The target is a ferric uptake regulation protein from Verrucomicrobiota, one of a family of bacterial metal-sensing gene regulators. The site takes in helices near its amino terminus, an adjoining loop and a few residues from later in the chain.

Target sequence: MDQSEQKFDVAITSLKKERYRITEPRKALLRLLIDSEKPLSAEEAHEALGASDYDLVTVYRNLETFESAGIATRIPTESGKSLYELNAEEHHHHHIICRKCHKAERLDHCEIEKLEKLASKLGFTEVTHVLELYGLCDNCR

Starting antibody Fv: VH: QITLKESGPTLVKPTQTLTLTCTFSGFSVSTPFIRASWIRQPPGKALEWLALISWAGLKYNNPSLKSRLTVTKDTSKNQVVLTMTNMDPVDTATYYCARSRRGSGFDYWGQGTLVTVSS VL: DIQMTQSPSSLSTSVGDRVTITCRASQGVSKYLAWYQQKPGKAPKLLIYEASNLQSGVASRFSGSGSGTDFTFTISSLQPEDVATYFCQQSGDTTKTFGQGTKLEIK

Predicted complex (target, then binder):
């Protein structure tokens, strides 16, 4: 069984569980995210789907829906634009992202555990973090 | 039966733009999760991947050639088109189109078309 | 760009012999490595995908193994029709890179 088809079915089930309608724009965007080898901005997704067939506002709204439904992760960038990718099965993933081409590699280890432990010692609970690394890949240097 | 066929000019002069078309039979270029690639092989040399376009419209190009390459898809004709600018004699090669899925190998290839670049 | 180093560049051996060809990637590509056979004047033929999966219609004497950076392709018992050039190809990132090939001949 194709892993892409499995990912699609799982995501559709998640949308239905959260009581979202399964529309053709949402299916198209979901398939695009499954197909993508790197995180996408809303503008990149809009261009790939066909700018004449889908408006940019609808793309933004559906990406937000996927984030709210736990299907996609929003990755902030230094430019202020957000990138989106399908959620990993593991909870604590961080990335190194190329500033030019958006090539993304996962970091296998989270080195932030010490900082979270410190936050707990300071009396905070339900601690979360945002950590992404940015640089230039070998093709963009 | 699934087939891919390259078509276009076989002789191009230096500085001209090459346009190649790949026609798909037996499946649609819009089949979910399918990718179409262009790959070339200079005589006696290794294969070089040029570019791909996915069923959903995502495009990836070989970074060493990125400014010269455009790949597009025409769903109504079931075709994928490669445009390569500023051709040079070193671009002389057999050009193939091929099909794949993400992370997989190229399971179907066209027979290839030799493009010679000379004055 | 992920470079693929294929070894050996050529190999001459006898019918019935076991043939082994290796590929090394400059960066990890997980399981996303394919092997191809190419005969003169023909397009490549996919033999192995995702490192170890035999493509439909391909003889069982062909096999592959490995993950990450080091990959091995094996022909368990060489047949006369196996005379060809063999290539590996990685799909571990957005670029797709081929090895330089191994020319296989029969003594």
């Amino acid at each position: 069984m194709d892993q892409s088809e499995q990912k699609f079915d799982v995501a559709i089930t998640s949308l239905k569980k959260e009581r979202y309608r399964i529309t053709e724009p949402r299916k198209a965007l979901l398939r695009l995210l499954i197909d993508s080898e790197k995180p996408l901005s809303a503008e990149e997704a809009h261009e790939a789907l066909g700018a004449s067939d889908y408006d940019l506002v609808t793309v933004y709204r559906n990406l937000e829906t996927f984030e709210s439904a736990g299907i996609a992760t929003r990755i902030p960038t230094e430019s202020g634009k957000s990138l989106y990718e399908l959620n990993a099965e593991e909870h604590h993933h961080h990335h190194i992202i190329c500033r030019k081409c958006h090539k993304a590699e996962r970091l296998d280890h989270c080195e932030i555990e010490k900082l979270e432990k410190l936050a707990s010692k300071l009396g905070f609970t339900e601690v979360t973090h945002v950590l992404e690394l940015y640089g230039l890949c070998d093709n963009c240097r | 039966q699934i087939t891919l066929k390259e078509s276009g000019p076989t002789l191009v002069k230096p500085t001209q733009t090459l346009t190649l078309t790949c026609t798909f039979s037996g499946f649609s270029v819009s089949t979910p999760f399918i990718r179409a690639s262009w790959i070339r092989q200079p005589p006696g040399k290794a294969l070089e991947w040029l570019a791909l376009i996915s069923w959903a419209g995502l495009k990836y190009n070989n970074p060493s050639l990125k400014s010269r390459l455009t790949v597009t898809k025409d769903t109504s004709k079931n075709q994928v088109v490669l445009t390569m600018t500023n051709m040079d004699p070193v671009d002389t090669a057999t050009y193939y189109c091929a099909r794949s899925r993400r992370g997989s190998g190229f399971d179907y290839w066209g027979q290839g078309t030799l493009v010679t670049v000379s004055s | 760009d992920i470079q693929m180093t294929q070894s050996p560049s050529s190999l001459s051996t006898s019918v019935g012999d076991r043939v082994t060809i290796t590929c090394r990637a400059s960066q990890g590509v997980s399981k996303y490595l394919a092997w191809y056979q190419q005969k003169p004047g023909k397009a490549p033929k996919l033999l192995i995908y995702e490192a170890s999966n035999l493509q439909s219609g391909v003889a069982s004497r062909f096999s592959g193994s490995g993950s990450g950076t080091d990959f091995t392709f094996t022909i368990s018992s060489l047949q006369p029709e196996d005379v060809a050039t063999y290539f590996c190809q990685q799909s571990g990132d957005t670029t797709k890179t081929f090895g330089q090939g191994t020319k296989l001949e029969i003594k």

All structures and binding changes here are computed predictions, with nothing measured. H: and L: mark the antibody's heavy and light chains, target residues have no prefix, and numbering is sequential along each chain. Each mutant is made from the running best and compared with it.

Is H:L58Y predicted to bind more strongly, more weakly or about the same? Much more weakly. In CDR-H2, H:Leu58 nestles against Leu32, Asp35, Ser36, Leu40 and Ala48. With tyrosine the antibody has no reliable placement, perhaps because the ring is too large for that space.

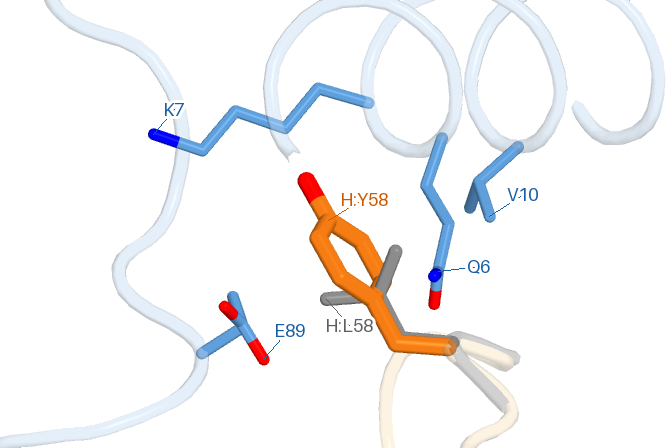
H:L58Y near Gln6, Lys7, Val10 and Glu89, with the old binder overlaid on the new pose, the old side chain gray, the new orange and target residues blue. Each close-up shows one of several predicted models, with close polar atoms joined by dashes; a bond that most other predictions lack is treated as absent in the text.

Tighter or looser predicted binding after H:Y60L? Far looser. H:Tyr60, also in CDR-H2, lies against Glu37 and hydrogen-bonds to its backbone. A leucine side chain cannot make that bond, which may be why the pose becomes uncertain.

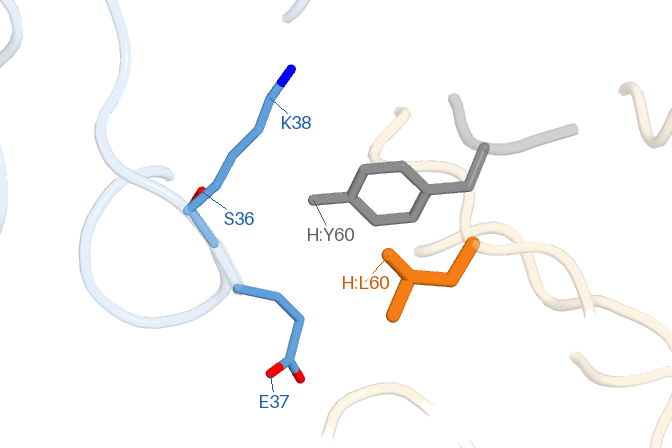
H:Y60L beside Ser36, Glu37 and Lys38.

What's the predicted effect of L:K96R on binding? Positive, and this becomes the running best. Both side chains form a salt bridge from CDR-L3 to Glu37, but arginine's broad guanidinium group may meet the carboxylate better. The gain comes even though H:Ala56 loses its contact with Leu32, and L:Thr94 its backbone hydrogen bond to Glu37.

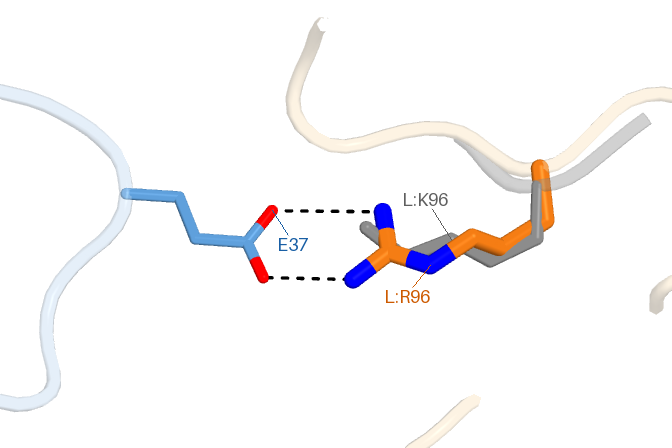
L:K96R beside Glu37.

Say we put H:W55H into the binder: is a gain, a loss or no real change in binding expected? A large loss. H:Trp55 in CDR-H2 rests against Arg31, and with histidine no dependable pose emerges. In this background, the larger ring may be needed to steady the complex.

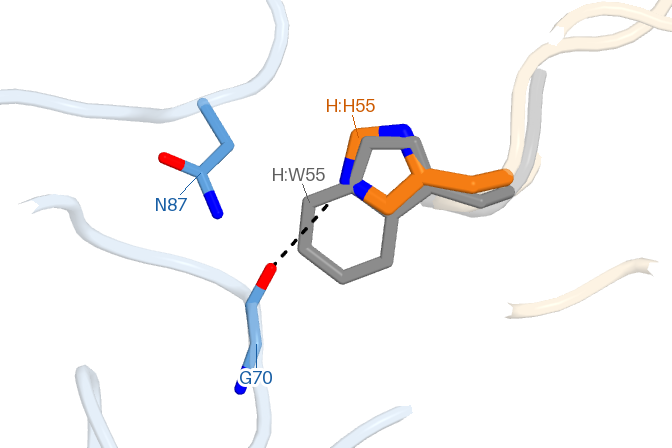
H:W55H near Gly70 and Asn87, with the old binder overlaid on the new pose.

Where does the prediction put H:Y60D: stronger binder, weaker binder or no change? Much weaker, with no settled pose. Aspartate lacks the ring and hydroxyl that tyrosine offers Glu37, and its negative charge probably repels that glutamate.

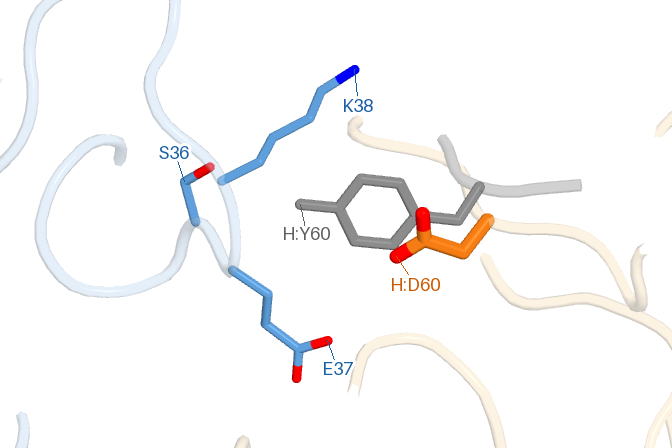
H:Y60D beside Ser36, Glu37 and Lys38.

Does H:G57A tighten or loosen modelled binding? It loosens it sharply. H:Gly57 only grazes Ala48, so contacts do not explain why the alanine mutant lacks a clear pose. CDR-H2 may need a backbone shape that glycine adopts more easily.

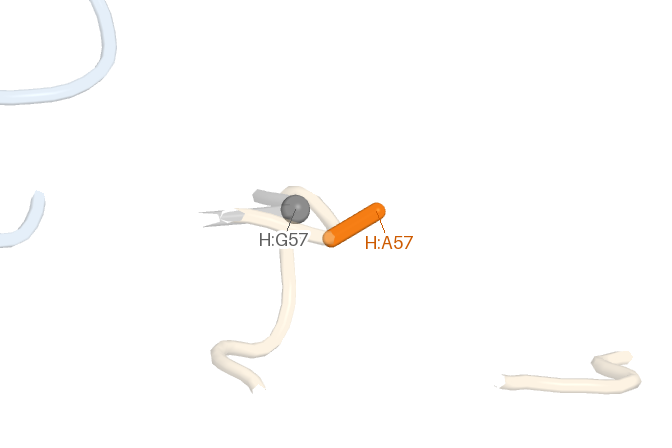
H:G57A, with the old binder overlaid on the new pose.

What effect does H:Y60H have on computed binding? Strongly negative. Histidine is aromatic and can donate a hydrogen bond, yet the placement is again unreliable. It may be too short to reach the Glu37 backbone as tyrosine does.

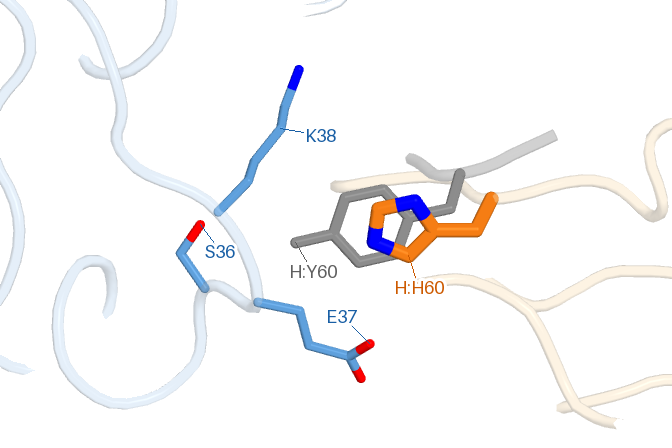
H:Y60H beside Ser36, Glu37 and Lys38.

Suppose we try H:Y60N: gain, loss or no real change in predicted binding? A large loss, with an uncertain pose. Asparagine also offers a donor, but has neither tyrosine's reach nor its broad face to lay against Glu37. Polarity alone seems insufficient.

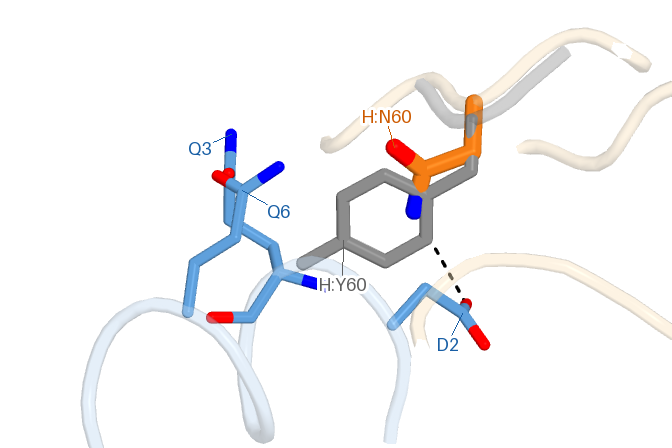
H:Y60N near Asp2, Gln3 and Gln6, with the old binder overlaid on the new pose.

Is H:R102Y a stronger, weaker or unchanged binder in the model? Weaker. H:Arg102 in CDR-H3 contacts Asp35 and Glu37 and hydrogen-bonds to the Ser36 backbone, though it sits near the similarly charged Lys7. Tyrosine keeps only the Glu37 contact, and L:Asp93 ends up near another acid, Glu105. These costs apparently outweigh any relief from repulsion by Lys7.

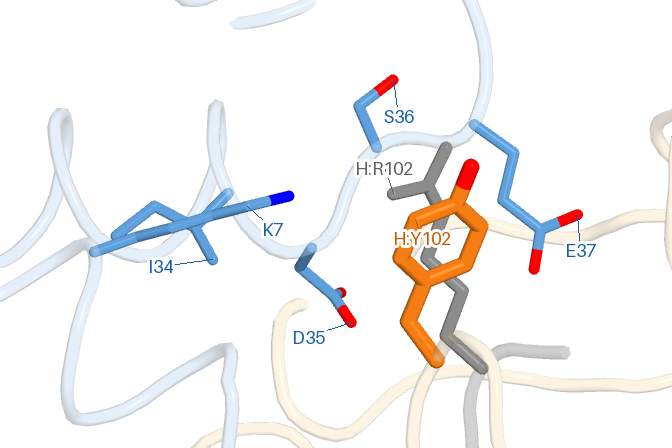
H:R102Y with Lys7, Ile34, Asp35, Ser36 and Glu37.

Should we expect tighter or looser binding after L:R96G? Far looser. Glycine removes the side chain that pairs with Glu37, and no convincing pose remains. Since lysine and arginine both support a pose, positive charge here probably helps anchor the antibody.

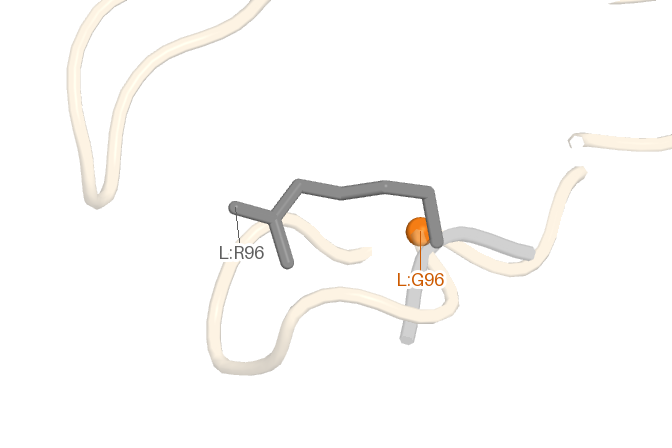
L:R96G, with the old binder overlaid on the new pose.

What's the effect of H:L58F on predicted binding? Strongly negative. Leucine's fit among Leu32, Leu40 and their neighbours gives way to a doubtful placement. Phenylalanine fares like tyrosine, which suggests that the trouble is the bulky, flat ring they share.

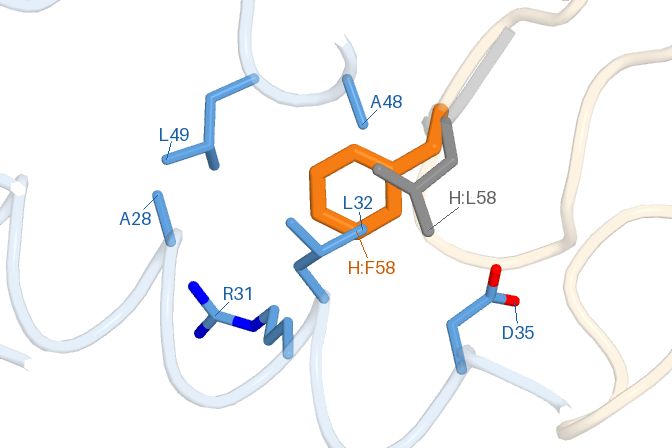
H:L58F near Arg31, Leu32, Asp35, Ala48 and Leu49, with the old binder overlaid on the new pose.

Say we repeat H:Y60L, now with L:Arg96 present: gain, loss or no real change in modelled binding? A large loss again, with no trustworthy pose. The light-chain arginine apparently cannot make up for tyrosine's packing and backbone bond at Glu37.

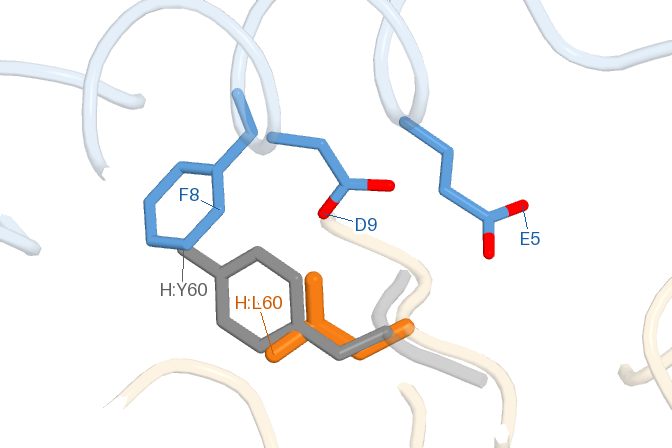
H:Y60L near Glu5, Phe8 and Asp9, with the old binder overlaid on the new pose.

How would you sort L:D93T: predicted stronger binder, weaker binder or no change? Much weaker. L:Asp93 in CDR-L3 forms a salt bridge with Lys103 on a target strand. Neutral threonine cannot replace that pairing, a likely reason the antibody no longer docks convincingly.

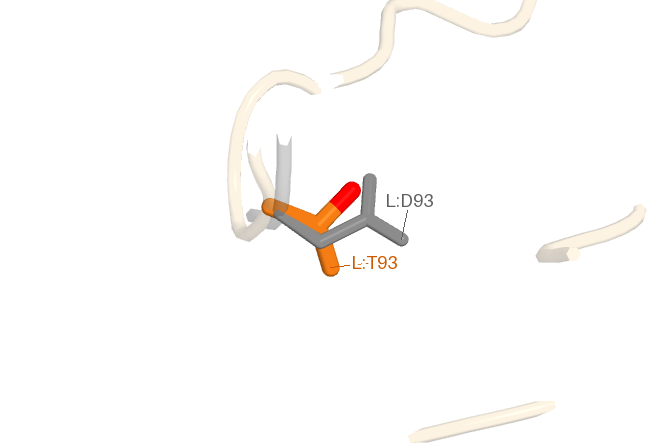
L:D93T, with the old binder overlaid on the new pose.

Is computed binding tighter or looser after H:G103R? Tighter, and the mutation joins L:K96R in the running best. H:Gly103 in CDR-H3 has no consistent target contact, whereas arginine lies against Glu37 and hydrogen-bonds to its backbone. A long, positive side chain plausibly suits this acidic spot. H:Ala56 also regains Leu32, and H:Arg102 is no longer close to Lys7.

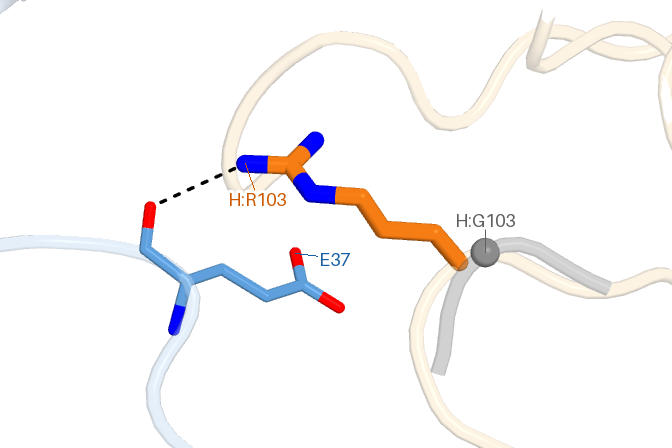
H:G103R beside Glu37.

What's the predicted effect of H:S54G on binding? Neutral, so the running best keeps serine. H:Ser54 in CDR-H2 hydrogen-bonds to Asp35, while glycine merely brushes it, and H:Arg102 is back near Lys7. The bond seems dispensable, perhaps because H:Arg35 also holds Asp35.

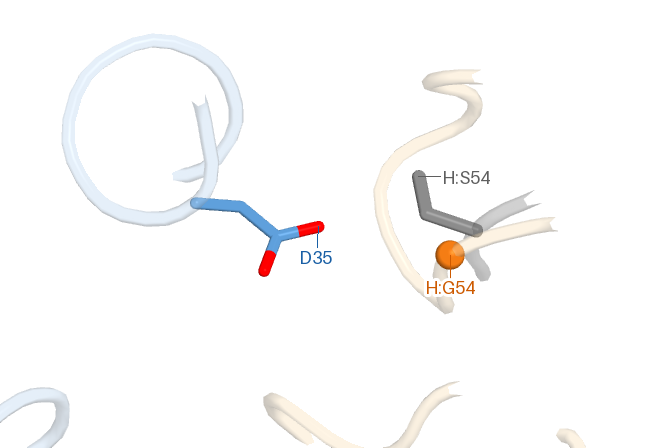
H:S54G beside Asp35.

Say we revisit H:W55H with H:Arg103 in place: gain, loss or no real change in predicted binding? A gain, and it becomes the running best. Histidine rests against Asp35 where tryptophan leaned on Arg31. H:Phe33 picks up contacts with Phe8 and Arg31, and H:Arg101 packs against Asp2, so the smaller ring may let its neighbours settle closer. Only H:G103R separates this mutant from the earlier histidine mutant, suggesting that the added hold on Glu37 makes the swap useful.

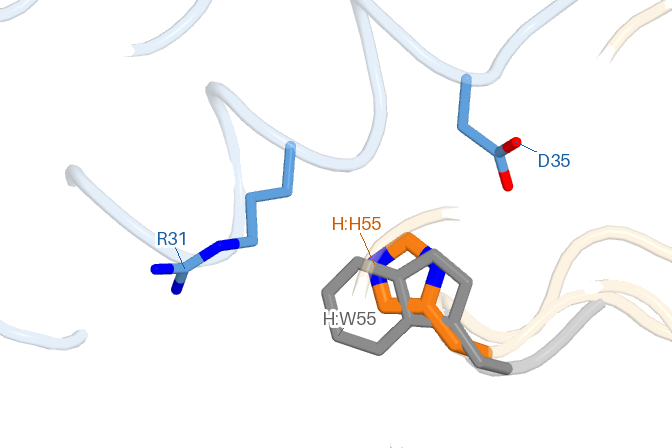
H:W55H beside Arg31 and Asp35.

Tighter or looser modelled binding after L:T94S? Looser. L:Thr94 in CDR-L3 lightly touches Glu37 and Lys38, while serine skims only Glu37, and H:Arg102 stops packing against that glutamate. Threonine's methyl group may help position the surrounding loops.

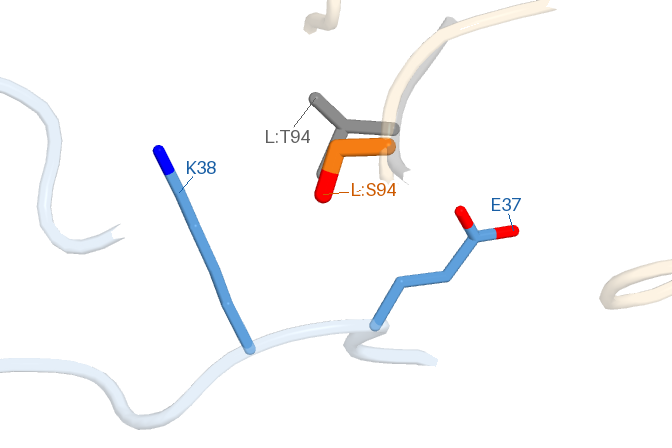
L:T94S beside Glu37 and Lys38.

The best design overall carries L:K96R, H:G103R and H:W55H. It is predicted to bind far better than the start, and its interface is modelled with confidence.

Final sequence: VH: QITLKESGPTLVKPTQTLTLTCTFSGFSVSTPFIRASWIRQPPGKALEWLALISHAGLKYNNPSLKSRLTVTKDTSKNQVVLTMTNMDPVDTATYYCARSRRRSGFDYWGQGTLVTVSS VL: DIQMTQSPSSLSTSVGDRVTITCRASQGVSKYLAWYQQKPGKAPKLLIYEASNLQSGVASRFSGSGSGTDFTFTISSLQPEDVATYFCQQSGDTTRTFGQGTKLEIK

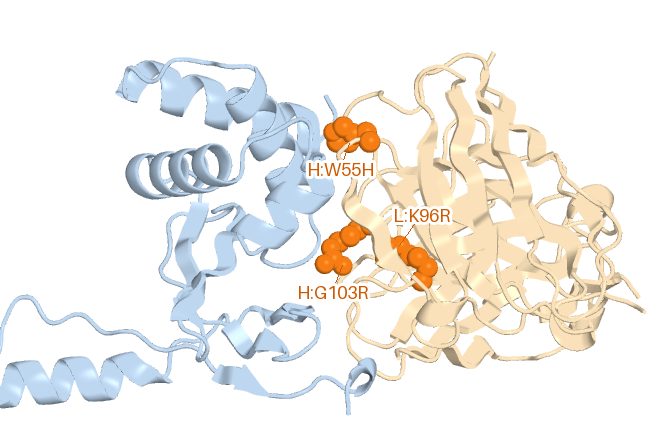
The final complex, with the target pale blue, the binder pale orange and the side chains changed from the start as orange spheres.

Above all, the predictions favor a binder that surrounds the acidic stretch from Asp35 to Glu37 with positive charges and hydrogen bonds to its backbone. H:Arg35 and L:Arg96 supply salt bridges, while H:Arg102, H:Arg103 and H:Tyr60 combine packing with backbone bonds. Beside them, the modelled interface uses a branched aliphatic side chain at H:Leu58, an aromatic ring at the untested H:Phe33, and an acid at L:Asp93 facing Lys103. Histidine at H:55 is favored only once H:Arg103 is present.

The predictions disfavor aromatic rings at H:58, shorter replacements for H:Tyr60, and removing the charge at L:93, L:96 or H:102. They also favor keeping H:Gly57 and L:Thr94, even though both make little contact with the target.